Mutating a nanobody against a BetI-type repressor domain

The target is the BetI-type transcriptional repressor C-terminal domain-containing protein from Rhodococcus hoagii: MRHYFPNSEDMLAEALSLARAQQRRRIDSMVVSATPQQHVKQLWREALPLTEESRLEAQVWLAVQVAIKTTRVAEVLDSIDAELDHLCEWTATVLAPASAPAVTGAEIRAFTDGLTMNAVLRPRTFSFDQVAILFDSYLARLQ

The starting nanobody, numbered sequentially along its chain, is: QVQLQESGGGLVQPGGSLRLSCAASGTISGILKMGWYRQAPGKERELVASIWFDGSATYAESVEGRFTISRDNVKNTLYLQMNSLKPEDTAMYYCRDIFGNSWGQGTQVTVSS

Predicted complex (target, then binder):
Amino acid sequence: MRHYFPNSEDMLAEALSLARAQQRRRIDSMVVSATPQQHVKQLWREALPLTEESRLEAQVWLAVQVAIKTTRVAEVLDSIDAELDHLCEWTATVLAPASAPAVTGAEIRAFTDGLTMNAVLRPRTFSFDQVAILFDSYLARLQ
Amino acid sequence: QVQLQESGGGLVQPGGSLRLSCAASGTISGILKMGWYRQAPGKERELVASIWFDGSATYAESVEGRFTISRDNVKNTLYLQMNSLKPEDTAMYYCRDIFGNSWGQGTQVTVSS
């Protein structure tokens, strides 16, 4: 009698879910008393590849981008994308609270996705410190 | 700023049920995590349940199995279904946008025979 083993896409869906759970645990331990500007930066510090742990999480996320996606992998990724899009919209709102924002959520999403990809693929050029500097500089220029 | 308005509180007998609602409005883009808190007279406000945008929920031990948190992301509405209510559940219940650090005004739940 033959036994079936999970394929690599099932493993990717599980890995992606675990990476997300690890990130959520770090976020849940945050102190929520910060100003909105400080709070948005705290959230991005956990989402960006700024430590060995978060870079491994980003590696999993990037691997999913290039894989042929089953229904299960696509569902997990869609949920992650929805949350990232909402974080980007909130970030834009924090930068321009009263009027039309100087930057859109989509622009923030494009920048942070590119920064994450480079941090995973080119870690000697995009060290943890450089990723942090580039993000802080980006937000500062958009104010 | 997010504006939050709770409703659905009231007086109920022990063992009864209530369903709380919280409507979110105003500048509401990016509501990633919401929660229900409660405060009994003379006590500190405590977390009852929280829920992420994708529906992943966490409960205080005192309410697990009896309360259910849910959210409708299209309507930006948060719910708390409270079953098997006990006198110790009597409190003012508050809705919160956790990361935006915004609170509603509260709705009173009273469990009394």
């Amino acid at each position: 009698m033959r036994h079936y083993f999970p394929n690599s896409e099932d493993m990717l869906a599980e890995a992606l879910s675990l990476a997300r759970a690890q990130q959520r645990r770090r976020i849940d331990s945050m102190v929520v008393s910060a100003t909105p500007q400080q709070h948005v930066k705290q959230l991005w510090r956990e989402a960006l590849p700024l430590t060995e742990e978060s870079r491994l999480e980003a590696q999993v996320w990037l691997a999913v981008q290039v894989a042929i996606k089953t229904t299960r992998v696509a569902e997990v990724l869609d949920s992650i994308d929805a949350e990232l899009d909402h974080l980007c919209e909130w970030t834009a709102t924090v930068l321009a609270p009263a009027s039309a924002p100087a930057v859109t959520g989509a622009e923030i999403r494009a920048f942070t996705d590119g920064l994450t990809m480079n941090a995973v693929l080119r870690p000697r050029t995009f060290s943890f410190d450089q990723v942090a500097i580039l993000f802080d500089s980006y937000l500062a220029r958009l104010q | 700023q997010v504006q939050l308005q709770e409703s659905g509180g009231g007086l109920v007998q022990p063992g009864g049920s209530l369903r709380l609602s919280c409507a979110a409005s105003g500048t509401i883009s990016g509501i990633l995590k919401m929660g229900w808190y409660r405060q009994a007279p003379g006590k500190e406000r405590e977390l009852v349940a929280s829920i992420w945008f994708d529906g992943s929920a966490t409960y205080a031990e005192s309410v697990e199995g009896r309360f259910t948190i849910s959210r409708d992301n299209v309507k930006n509405t948060l719910y708390l279904q409270m079953n098997s209510l006990k006198p110790e559940d009597t409190a003012m219940y508050y809705c919160r946008d956790i990361f935006g650090n915004s609170w509603g005004q509260g709705t009173q739940v009273t469990v009394s025979s």

All structures and binding outcomes here are computed predictions, not measurements.

The first variant combines F53Y, S56R and F99W. In the binder's CDR2, F53 rests on target A82, E83 and H86, and S56 hydrogen-bonds to target R24. In CDR3, F99 packs against target I27, H39, L43 and W90. What do these mutations do to predicted affinity? They reduce it. No reliable pose emerges, but R56 may repel R24, and tryptophan may be too bulky at 99. The starting design remains the current lead.

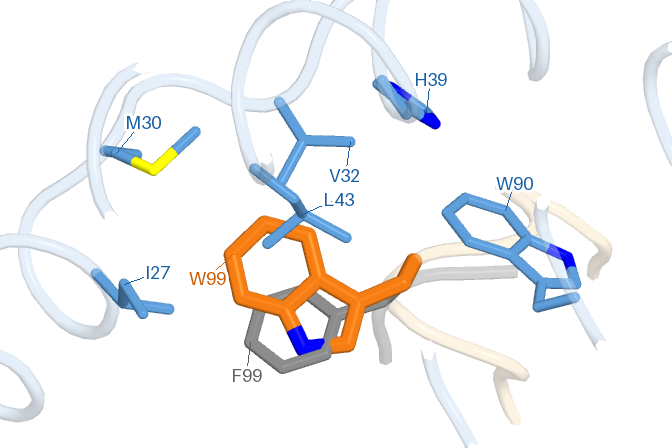
F99W near target I27, H39, L43 and W90, with the old side chain gray, the new one orange and target residues blue. These views use one predicted model apiece and draw its polar contacts as dashes; the description keeps to bonds found in a majority of the models.

Next come T27Y and S29T in CDR1, with W52R in CDR2. Binder T27 grazes target T93, S29 hydrogen-bonds to it, and W52 lies against target R24 and I27. What is the predicted consequence for binding? Decline, and a steep one. The pose is uncertain, though replacing a broad ring with a positive charge beside R24 is a plausible cause.

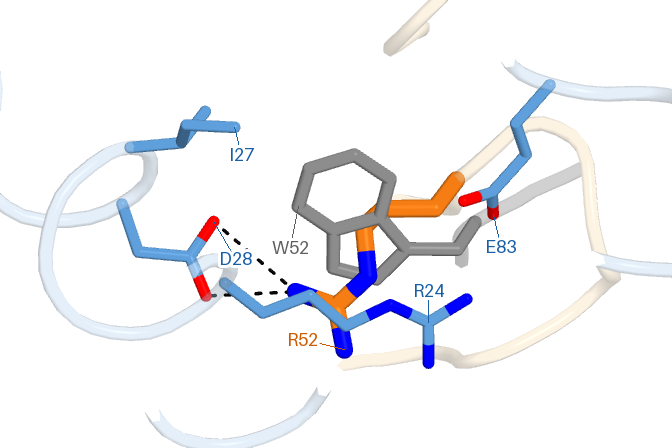
W52R near target R24, I27 and D28.

Another variant joins W52R, F53Y and F99L, changing the rings that meet target R24 and I27, the A82 to H86 stretch, and the patch around L43. How would this change engagement with the target? It is predicted to weaken it. R52 forms a salt bridge with target D28 but sits near the like charge of R24. Y53 hydrogen-bonds to H86, while L99 loses the packing on H39, L43 and W90. The new polar contacts probably cannot repay the lost aromatic surface.

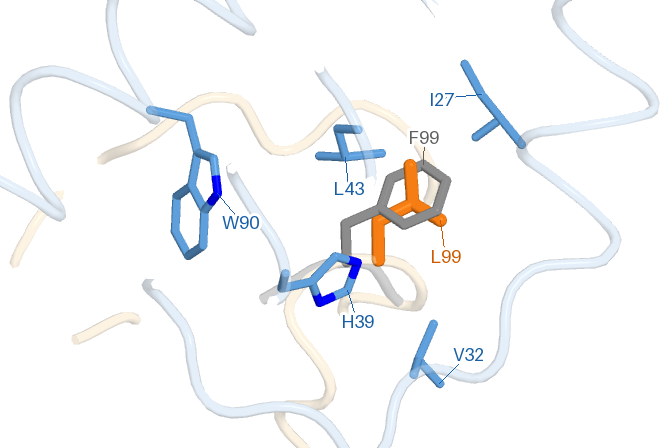
F99L near target I27, H39, L43 and W90.

Now take G30H, W52D and G100L. Binder G30, in CDR1, brushes target H86 and W90; G100, in CDR3, brushes W90; and W52 covers R24 and I27. Does the combination damage binding? It does; predicted binding suffers badly. With no dependable pose, the cause is open. Aspartate could complement R24 but offers little to hydrophobic I27, and the glycines may allow loop shapes that larger residues resist.

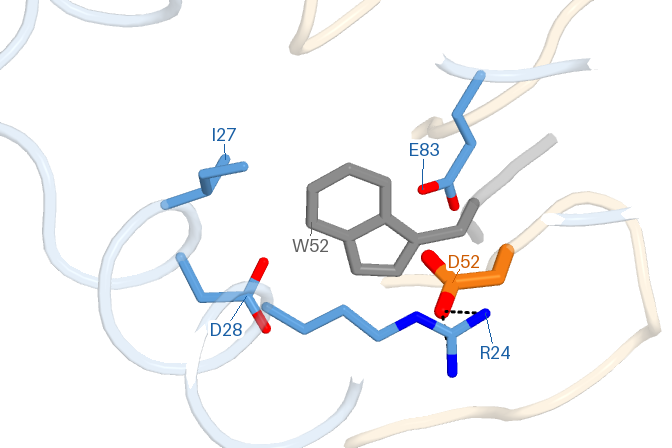
W52D near target R24, I27 and D28.

Consider G30N, L32F and D54G. Binder G30 lightly touches the target, and its CDR1 neighbor L32 packs on target E83, H86 and L87. In CDR2, D54 forms salt bridges with target R20 and R24, although it lies near negative E83. Is this bad news for binding? Yes, binding is expected to suffer. The model settles on no clear pose. Phenylalanine may crowd the helix, and glycine leaves no side chain for polar contacts.

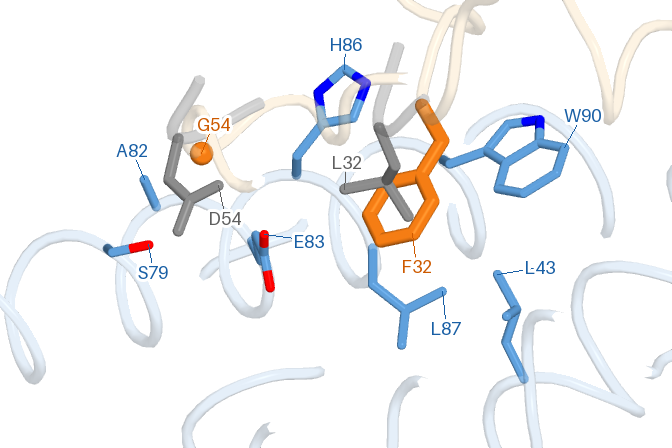
L32F and D54G near target E83, H86 and L87.

The next variant carries W52E, D54W and R96F. Binder W52 and D54 both engage target R24, while R96, in CDR3, just reaches target V32. Would this be a step backward? Yes, predicted binding worsens sharply, and the pose is unreliable. Every variant so far that puts a charge at 52 has fared worse, whichever the sign, suggesting a need for the ring, though other mutations always come along.

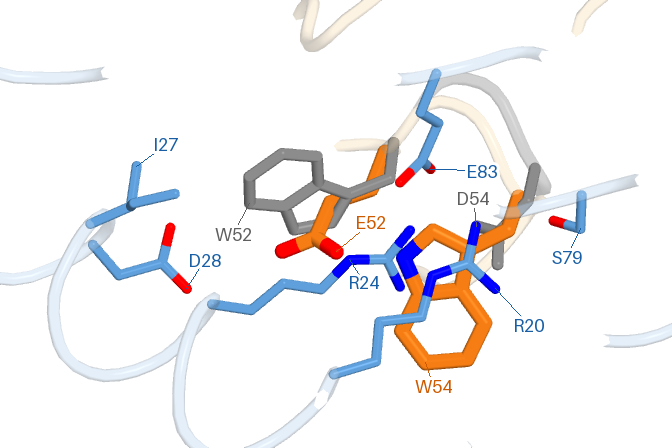
D54W and W52E near target R20, R24 and I27, with the variant laid onto the earlier design's pose.

F99V and N101E both alter CDR3. Binder F99 covers target I27, H39, L43 and W90, whereas N101 has no steady contact. What happens to predicted affinity? It falls a long way. No trustworthy pose shows why, but valine is probably too short to span this largely hydrophobic patch. The added charge at 101 may contribute too.

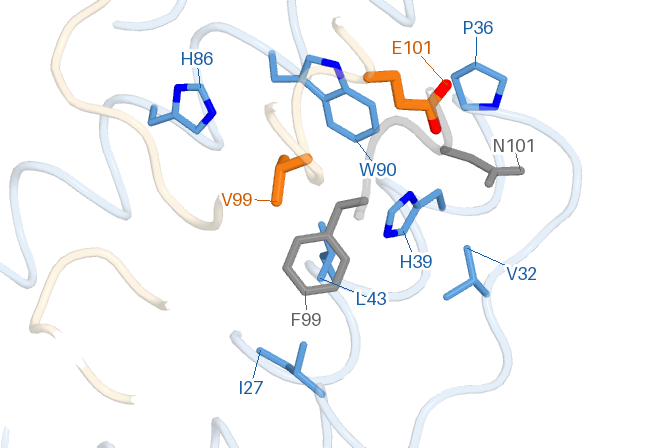
F99V and N101E near target I27, H39, L43 and W90.

L32Q and D54Q put glutamine in place of the binder leucine on target E83, H86 and L87 and the aspartate paired with R20 and R24. What verdict describes the predicted effect on binding? Decline. Q32 still meets H86 and L87, while Q54 lies against A82 and E83. Both salt bridges are lost with no new hydrogen bond in return, and a polar amide probably suits L87 less well than leucine does.

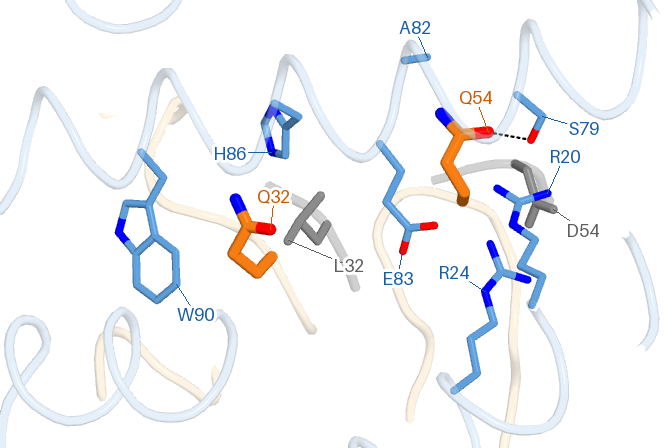
D54Q and L32Q near target R20, R24, E83 and H86.

S56D and T58N both lie in CDR2. Binder S56 hydrogen-bonds to target R24, and T58 has no lasting contact. How would the pair change engagement? It strengthens the predicted engagement. D56 forms a salt bridge with R24, and both N58 and W52 now hydrogen-bond to target D28. An acid facing arginine and a donor facing aspartate plausibly explain the gain, though their shares cannot be separated. This variant becomes the current lead.

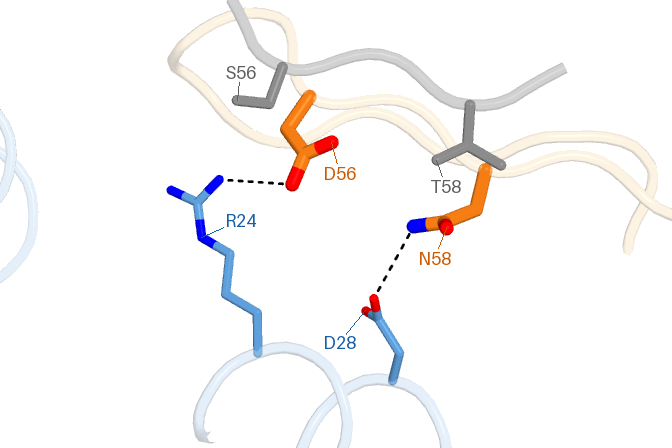
S56D and T58N near target R24 and D28.

On that background come F53I, D54N and F99Y. Binder F53 rests on target A82, E83 and H86, D54 pairs with R20 and R24, and F99 occupies the patch around L43. Do these mutations harm binding? They do; predicted binding drops heavily. Without a reliable pose, contacts cannot explain the loss or assign it to one mutation.

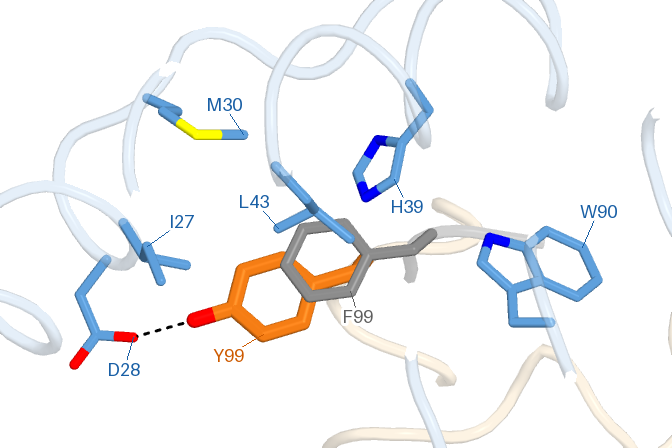
F99Y near target I27, H39, L43 and W90.

Another variant combines D54N, A57T and F99Y. Binder D54 and F99 start from those same contacts, and A57, in CDR2, has no steady partner. Is this bad news for binding? No, good news: predicted binding rises. N54 trades its salt bridges for a hydrogen bond to target E83. Y99 packs on target V32, H39, L43 and W90, and binder R96 gains a hydrogen bond to the V32 backbone. T57 makes no steady contact. A neutral amide may suit E83 once D56 serves R24. All three mutations enter the current lead.

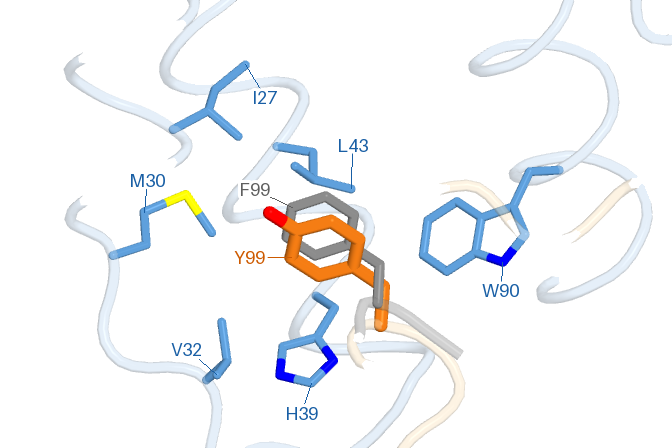
F99Y near target V32, H39, L43 and W90.

Now try I31N with F53I. Binder I31, in CDR1, has no consistent target contact, while F53 lies on A82, E83 and H86. Would this be a step backward? Yes, a large one in the prediction, with no convincing pose. Both variants containing F53I have fared poorly, so isoleucine may fit badly with the surrounding binder residues as they stand, but it has not been tested alone.

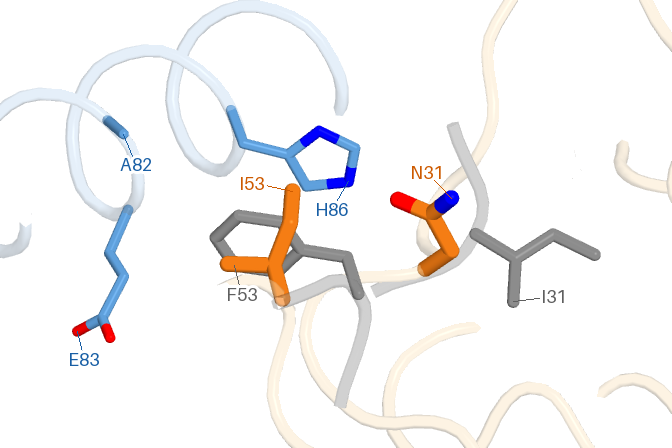
F53I and I31N near target A82, E83 and H86.

L32F, N58K and Y99P touch all three CDRs. Binder L32 now packs on target H86, L87 and W90, and N58 hydrogen-bonds to D28. Y99 fills the patch around L43 and makes a backbone hydrogen bond to H39. What does this do to predicted affinity? It reduces it greatly. The pose is unresolved, but proline removes both the aromatic ring and the backbone NH, and phenylalanine may again be too large at 32.

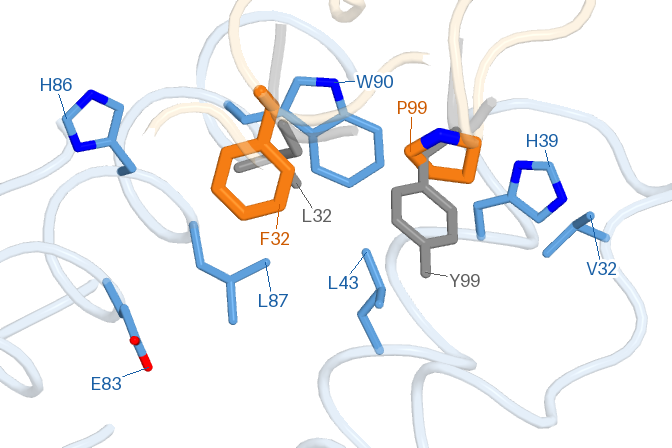
Y99P and L32F near target H39, L43, H86 and W90, with the variant laid onto the earlier design's pose.

Take L32V, K33N and F53I together. Binder L32 meets target H86, L87 and W90; K33, also in CDR1, forms a salt bridge with D28; and F53 covers A82, E83 and H86. What is the predicted consequence for binding? Improvement. The pose shifts, leaving binder V32 on H86, N33 grazing it, and I53 on A82 and E83. Framework residue Y37 now packs on target D28 and V31 and hydrogen-bonds to the D28 backbone. Some earlier hydrogen bonds are lost, but the smaller side chains may let the framework settle closer. F53I thus seems to depend on its neighbors. This variant becomes the current lead.

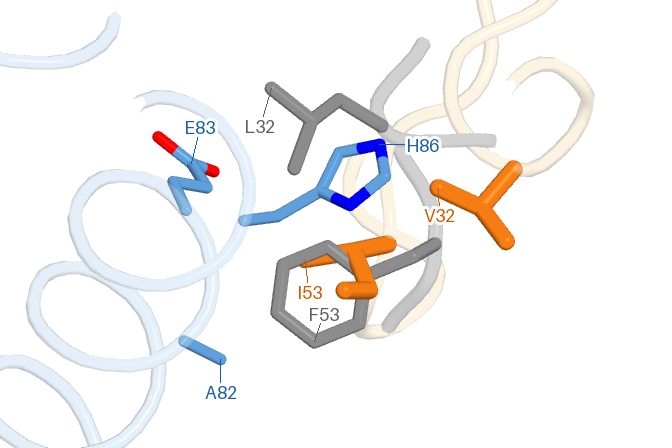
F53I and L32V near target A82, E83 and H86, with the earlier binder laid onto the variant's pose.

S29K and I53K add two lysines. Binder S29 now only brushes target W90, while I53 packs on A82 and E83. How would they change engagement? They leave predicted engagement about the same. K29 skims H86, and K53 finds no steady partner despite nearby E83. Some packing on D28 and R24 is lost, perhaps offset by new hydrogen bonds from binder N33 to D28 and from G30's backbone to H86. The current lead stands.

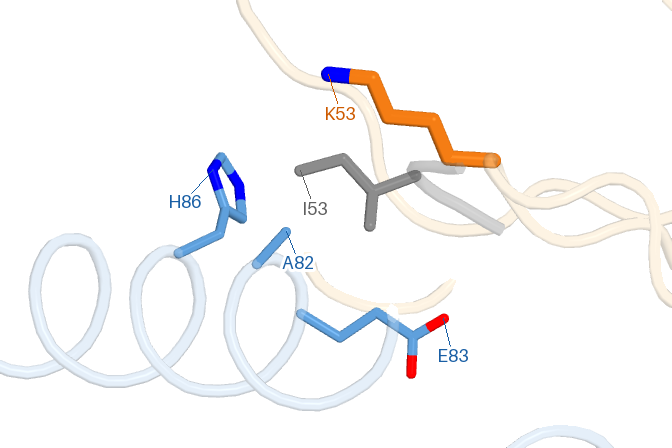
I53K near target A82, E83 and H86.

R96Q and I98F both sit in CDR3. Binder R96 now hydrogen-bonds to the backbone of target M30, and I98 uses its own backbone to bond with H39. Does the pair damage binding? It does; predicted binding suffers severely. Q96 only grazes target V32. F98 packs on I27, M30, H39 and L43, but the pose shifts and binder Y37 loses D28 and V31. A well-packed new ring apparently cannot make up for the lost loop and framework contacts.

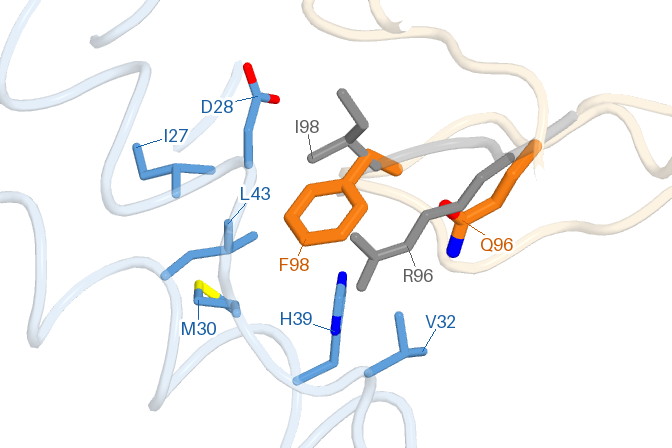
I98F and R96Q near target I27, M30, H39 and L43.

Consider S29A with N101L. Binder S29 lightly touches target W90, while N101 now hydrogen-bonds to the backbone of target V32 and packs on H39. Is this bad news for binding? Yes, predicted binding falls sharply. A29 has no steady contact, and L101 packs on T35, P36 and H39 in a shifted pose that again separates Y37 from D28 and V31. Leucine's side chain cannot hydrogen-bond, so it may release an anchor that holds the framework in place.

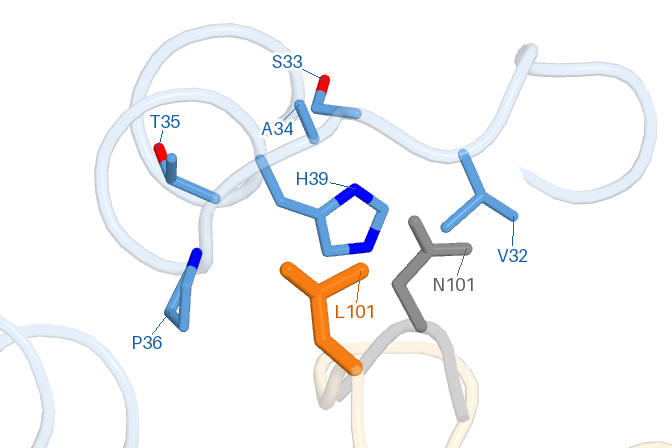
N101L near target V32, T35, P36 and H39.

The best design overall carries L32V, K33N, F53I, D54N, S56D, A57T, T58N and F99Y. It has a confidently modelled interface and is predicted to bind far better than the starting design.

Its sequence is: QVQLQESGGGLVQPGGSLRLSCAASGTISGIVNMGWYRQAPGKERELVASIWINGDTNYAESVEGRFTISRDNVKNTLYLQMNSLKPEDTAMYYCRDIYGNSWGQGTQVTVSS

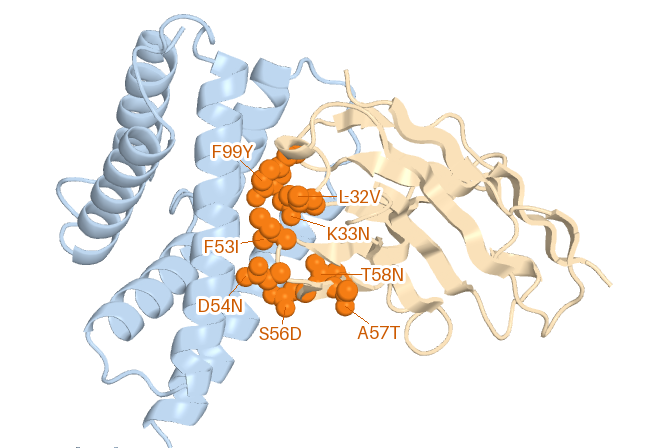
The whole final complex, with the target pale blue, the binder pale orange and side chains that differ from the start as orange spheres.

The predictions favor two aromatic anchors: tryptophan at binder position 52 against target R24, I27 and D28, and tyrosine or phenylalanine at 99 against the patch around L43 and W90. They favor an acid at 56 for target R24, hydrogen-bond donors at 50 and 58 for D28, and a small neutral amide at 54 once 56 is acidic. Compact residues at 32, 33 and 53 work as a set, accompanying a pose in which framework residues Y37, R45, L47 and W103 meet target D28 and V31. Binder R96 and N101 appear to secure that pose by bonding to the target loop's backbone at M30 and V32.

The predictions disfavor a charge at 52, arginine at 56, phenylalanine at 32, and tryptophan or nonaromatic residues at 99. They also disfavor trading the loop hydrogen bonds for hydrophobic bulk in CDR3. Because every variant changes several residues, these preferences are inferences from combinations.